# A nanobody against a Vibrio tetratricopeptide repeat protein

The target is a tetratricopeptide repeat protein from Vibrio, or possibly one domain of it. All structures and binding outcomes here are computed predictions, and none comes from an assay.

Target: MKRALSNKHQFWALHVVATSKQYIGDYDEATSVFIQSQAFATELYLSFSYQHLGKLYVEQGRLKEAESLFNTALNIRKKYDKPLLKASTLKALEGLNALREHGTRSADEP

Starting nanobody: QVQLVETGGGLVQPGGSLRLSCTASGFTGPIVFMTWYRQAPGKQRELVAVIRADDGRTNYTDSVRGRFTISRDNTKNMVYLQMNSLKPEDTAVYYCNVQGSSSWGQGTQVTVSS

Residues are numbered sequentially along each chain, not by an antibody scheme. In the nanobody's CDR1, Pro30 rests on target Lys64, Val32 on target Tyr57, Glu65 and Leu69, and Phe33 on target Thr31, Ile35 and Leu53. In CDR2, Val50 touches target Ile35, Arg52 and Arg57 form salt bridges with target Asp28, and Asp54 pairs with target Arg62. In CDR3, Gln99 lies against target Tyr50, which also hydrogen-bonds to the backbone of the binder's Gly100.

Each candidate changes the incumbent, the best design so far, and is compared with it.

## The three loops against the helices

Phe33→Met + Gln99→Phe likely gives a far poorer binder than the incumbent. The candidate has no reliable pose, so its contacts are unknown. It removes a rigid ring from beside target Ile35 and Leu53 and adds one near target Tyr50, and either change could be responsible.

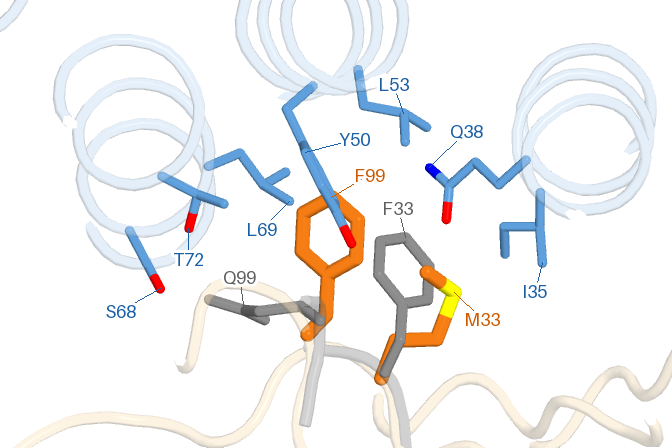
Phe33→Met + Gln99→Phe laid onto the earlier pose near target Ile35, Tyr50 and Leu53, with old side chains gray, new ones orange and target residues blue. In every panel, a dashed line is a polar contact in that particular model; the text counts only contacts that most of the models share.

In the Asp55→Asn + Gln99→Asn variant, the predicted bond with the target is weaker, and again the pose is uncertain. Asp55 has no steady contact to lose, which casts suspicion on shortening Gln99, though removing a charge could also matter.

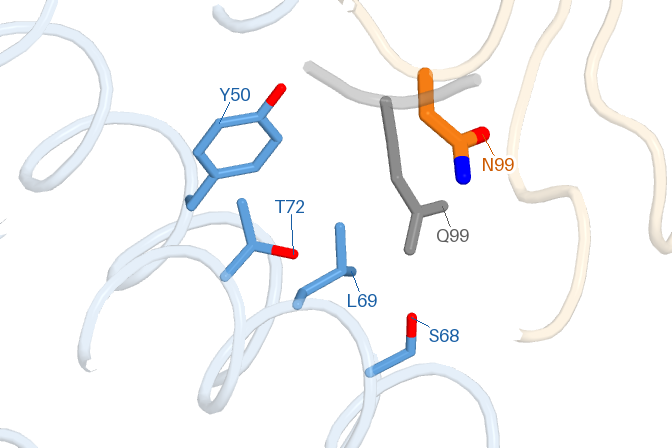
Gln99→Asn with target Tyr50, Ser68, Leu69 and Thr72.

Gly29→Leu + Ser101→Val makes predicted binding stronger. Where glycine offers no side chain, leucine lies against target Glu67 and Ser68. Position 101 makes no steady contact either way, and Phe33 leaves target Thr31. The added CDR1 packing is a plausible source of the gain, although the changes are not separated. Both are carried forward.

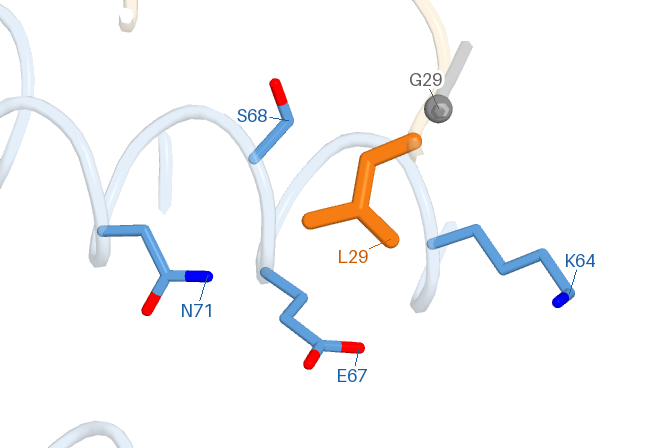
Gly29→Leu with target Lys64, Glu67, Ser68 and Asn71.

Carrying Phe33→Thr + Thr58→Ser, the binder forms a far weaker predicted interaction and finds no dependable pose. Thr58 only grazes target Ile35, whereas Phe33 covers target Ile35, Leu53 and Leu69. A small, polar threonine probably cannot span that hydrophobic patch.

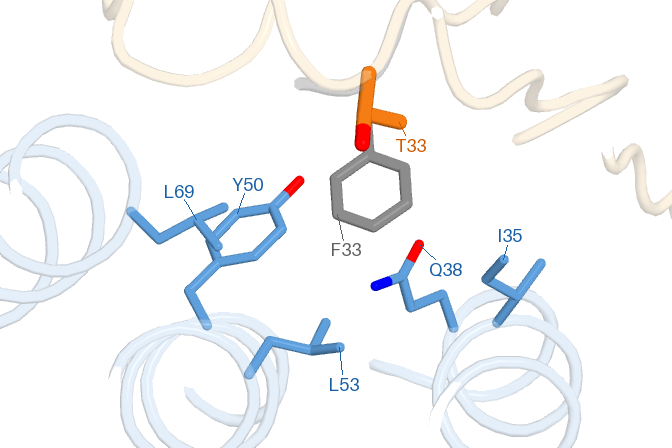
Phe33→Thr laid onto the earlier pose, with target Ile35, Leu53 and Leu69.

With Val32→Ile + Phe33→Trp + Thr58→Gly + Gly100→Tyr, the nanobody is predicted to bind worse. Ile32 keeps valine's partners, Trp33 adds target Tyr50 to its own, and position 58 loses a marginal contact. However, the backbone at 100 and the binder's Gln99 both lose hydrogen bonds to target Thr72. Extra bulk may prevent CDR3 from seating closely.

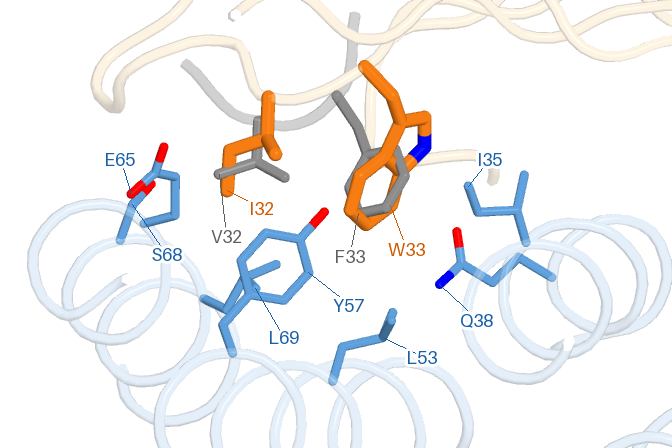
Phe33→Trp + Val32→Ile with target Ile35, Leu53, Tyr57, Glu65 and Leu69.

## CDR1 and CDR3 around target Leu69

Leu29→Gly + Gln99→Asn likely yields a much poorer binder. Position 29 loses its packing. Gln99 in the incumbent lies on target Tyr50 and Leu69 and hydrogen-bonds to target Ser68 and Thr72, but asparagine manages only a backbone bond to Thr72. The pose shifts, bringing the binder's Asn59 onto target Gln36. Loosening two loops together may explain the drop.

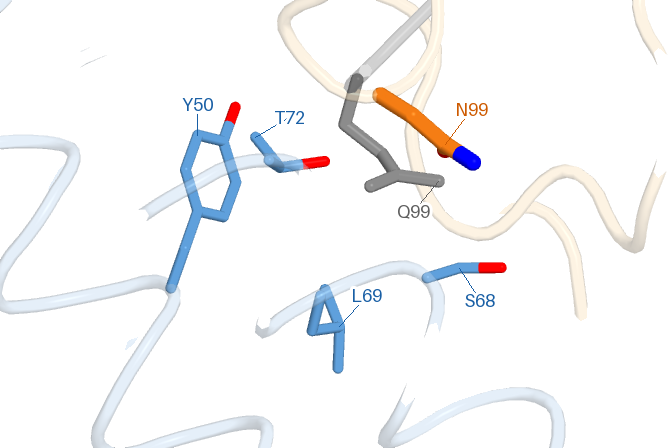
Gln99→Asn with target Tyr50, Ser68, Leu69 and Thr72.

In the Phe33→Asp variant, modelled binding is far weaker, with no credible pose. This single change shows that position 33 matters. Aspartate gives up the ring's contact with target Ile35, Leu53 and Leu69, and burying its charge among them would probably be costly.

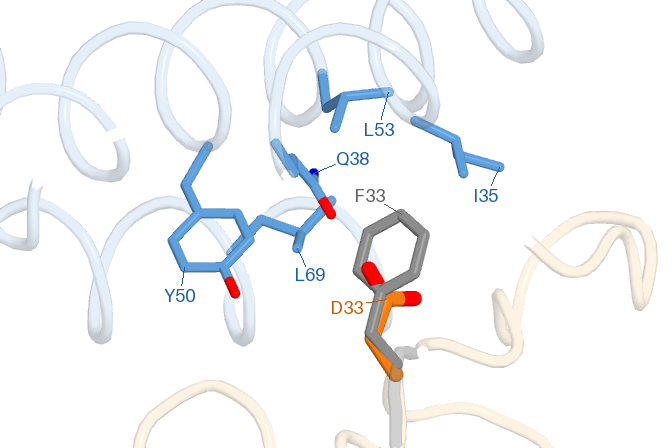
Phe33→Asp laid onto the earlier pose, with target Ile35, Leu53 and Leu69.

Val32→Thr + Gly100→Ala weakens predicted binding. Threonine resembles valine in shape, but with a hydroxyl replacing a methyl it keeps only target Tyr57, losing Glu65 and Leu69. Ala100 loses the backbone hydrogen bond to target Thr72, as tyrosine did, which suggests that glycine suits this turn. Both losses may contribute.

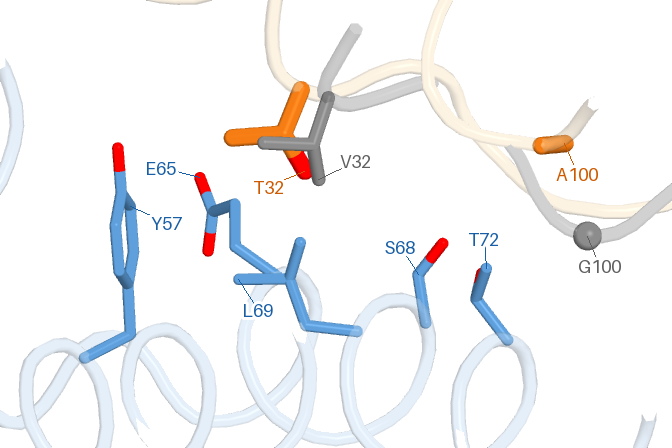
Val32→Thr + Gly100→Ala with target Tyr57, Glu65, Leu69 and Thr72.

Carrying Gln99→Leu, the binder forms an interaction expected to be far weaker, and its pose is unresolved. Leucine's side chain cannot replace the amide's hydrogen bonds to target Ser68 and Thr72. A branched hydrocarbon appears to suit this partly polar site poorly.

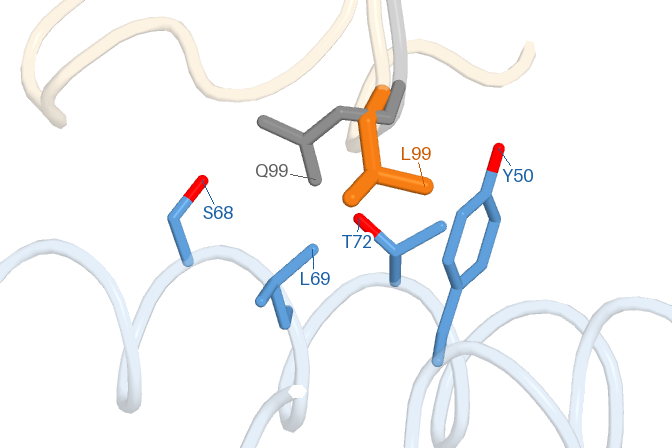
Gln99→Leu laid onto the earlier pose, with target Tyr50, Ser68, Leu69 and Thr72.

## CDR2 and target Asp28

With Arg57→Val, the nanobody is predicted to bind worse. The arginine forms a salt bridge with target Asp28, hydrogen-bonds to that residue's backbone and to target Ser32, and lies along Ser32 and Ile35. Valine makes no steady contact, presumably because it has neither the reach nor the charge.

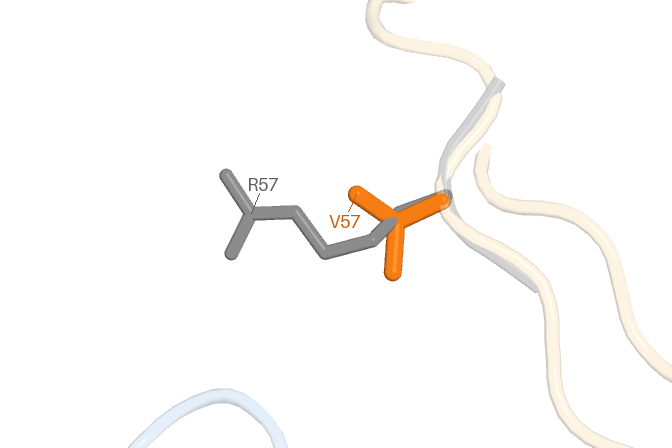
Arg57→Val, with the old binder laid onto the new pose and no target residue near enough to draw.

## CDR3 and its neighboring contacts

Ser102→Gly likely produces a better binder. Serine has no steady contact, and glycine merely brushes target Glu43 and Leu46. The larger differences lie elsewhere: the binder's Pro30 meets target Ser68, framework Tyr37 meets target Gln38, and framework Gln44 hydrogen-bonds to target Asn7, while Phe33 leaves target Leu69. Removing the side chain may let the framework settle closer. This candidate becomes the incumbent.

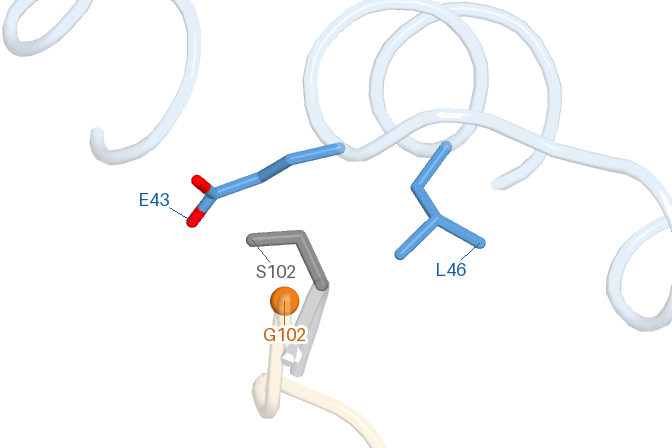
Ser102→Gly with target Glu43 and Leu46, the old binder laid onto the new pose.

In the Leu29→Glu + Phe33→Ile variant, the predicted bond is far weaker. Leu29 by now lies on target Asn71 and Thr72; glutamate hydrogen-bonds to Asn71 but loses Thr72. Ile33 retains target Ile35 and Leu53 but not Tyr50. The binder's Val50 gains packing, while its Pro30, Tyr37 and Arg45 lose contacts. Hydrophobicity alone may be insufficient at 33, though the glutamate could share the blame.

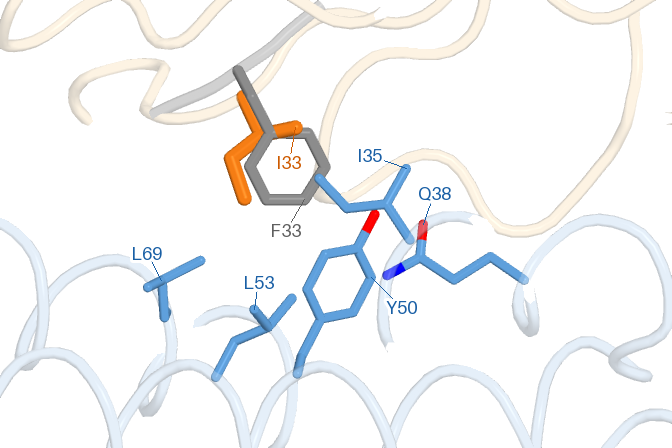
Phe33→Ile with target Ile35, Tyr50 and Leu53.

Leu29→Gly + Gln99→Asn + Val101→Ser + Gly102→Ser makes computed binding much weaker. This undoes every retained change and shortens residue 99. Packing at 29 and the hydrogen bonds from 99 to target Ser68 and Thr72 fade to glancing contacts, and both serines hardly touch the target. The pose shifts, moving the binder's Pro30 to target Lys64 and Glu65 and costing Tyr37 its hold on target Ile35 and Gln38. No single change can be blamed.

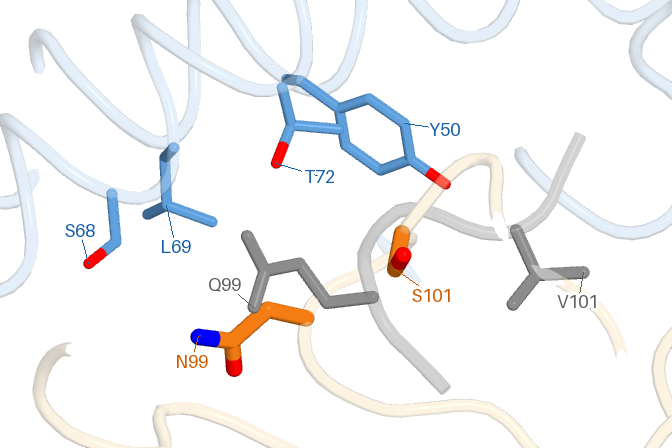
Gln99→Asn + Val101→Ser with target Tyr50, Ser68, Leu69 and Thr72.

Carrying Gly102→Lys, the binder forms a weaker predicted interaction. Lysine lies against target Glu43, but no salt bridge appears despite the opposite charges. The binder's Val50 and Asp55 gain contacts, while framework Tyr37 and Arg45 lose theirs with target Gln38 and Ala39. The long side chain may hold the framework away.

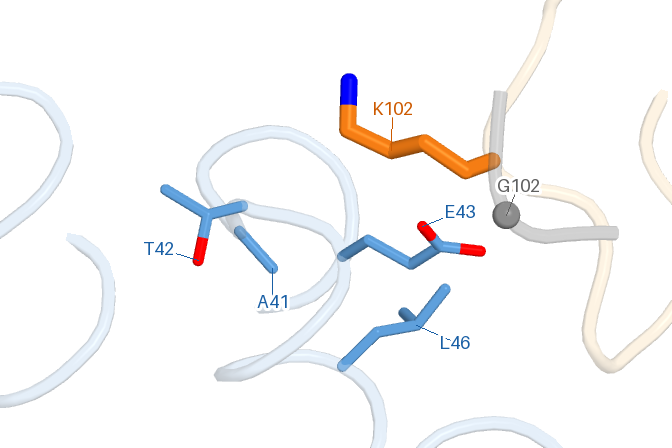
Gly102→Lys with target Ala41, Thr42, Glu43 and Leu46.

With Val101→Tyr + Gly102→Arg, the nanobody is expected to bind worse. Tyr101 trades a faint contact with target Leu46 for one with Asn75. Arg102 hydrogen-bonds to the backbone of target Gln38 and Ala41 and rests on Leu46. The binder's Phe33 gains other partners but loses target Tyr50, and Arg45 leaves target Ala39. Given so much new contact, the contacts do not readily explain the decline.

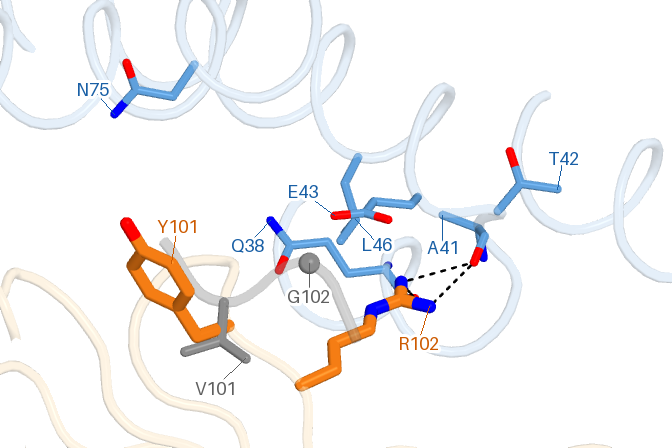
Val101→Tyr + Gly102→Arg with target Gln38, Ala41, Leu46 and Asn75, the old binder laid onto the new pose.

## CDR2 and CDR3 together

Val50→Tyr + Arg52→Gly + Gln99→Ser + Gly102→Ala likely makes a better binder. Where valine only grazes target Ile35, the binder's new tyrosine covers target Thr31, Ser32 and Ile35. Removing Arg52 sacrifices a salt bridge to target Asp28 but ends a close approach to the like-charged target Arg62, with which the binder's Asp55 now pairs. Ala102 rests on target Glu43. Ser99 gives up glutamine's hydrogen bonds, and some framework contacts go too. Better CDR2 packing and reduced repulsion may outweigh these losses, but no change is tested alone. All four are kept.

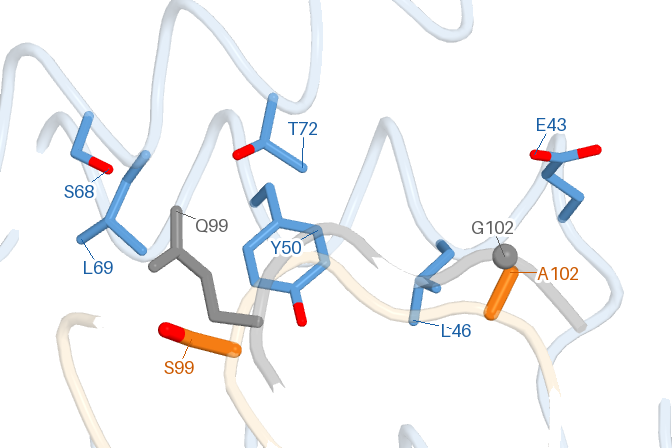
Gln99→Ser + Gly102→Ala with target Glu43, Leu46, Tyr50, Ser68 and Thr72.

## The resulting interface

This last candidate is the best overall, with a confidently modelled interface and far better predicted binding than the start. It carries Gly29→Leu + Val50→Tyr + Arg52→Gly + Gln99→Ser + Ser101→Val + Ser102→Ala.

Final nanobody: QVQLVETGGGLVQPGGSLRLSCTASGFTLPIVFMTWYRQAPGKQRELVAYIGADDGRTNYTDSVRGRFTISRDNTKNMVYLQMNSLKPEDTAVYYCNVSGVASWGQGTQVTVSS

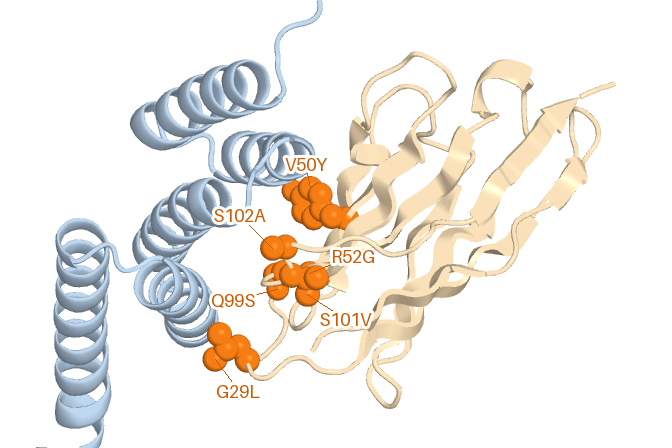
The final complex, with the target pale blue, the binder pale orange and side chains that differ from the start as orange spheres.

The predictions favor a hydrophobic center, with the binder's Phe33 on target Ile35, Tyr50 and Leu53 and its Val32 on target Tyr57 and Leu69. Every candidate replacing Phe33 fares worse, although only aspartate is tried alone. Beside this center, the favored design places Leu29 on target Asn71 and Thr72 and a tyrosine at binder position 50 over target Thr31, Ser32 and Ile35. Framework Tyr37, Gln44, Arg45, Leu47 and Trp104 extend the interface, mostly along target Ile35 to Phe40.

Among charged residues, the predictions favor a long, positive Arg57 facing target Asp28, and the best design also pairs its Asp55 with target Arg62. In CDR3 they favor glycine at 100, glycine or alanine at 102, and glutamine at 99 or, alongside the accompanying changes, serine. They argue against a negative charge at 33, leucine at 99 and long basic side chains at 102, even where these add contacts.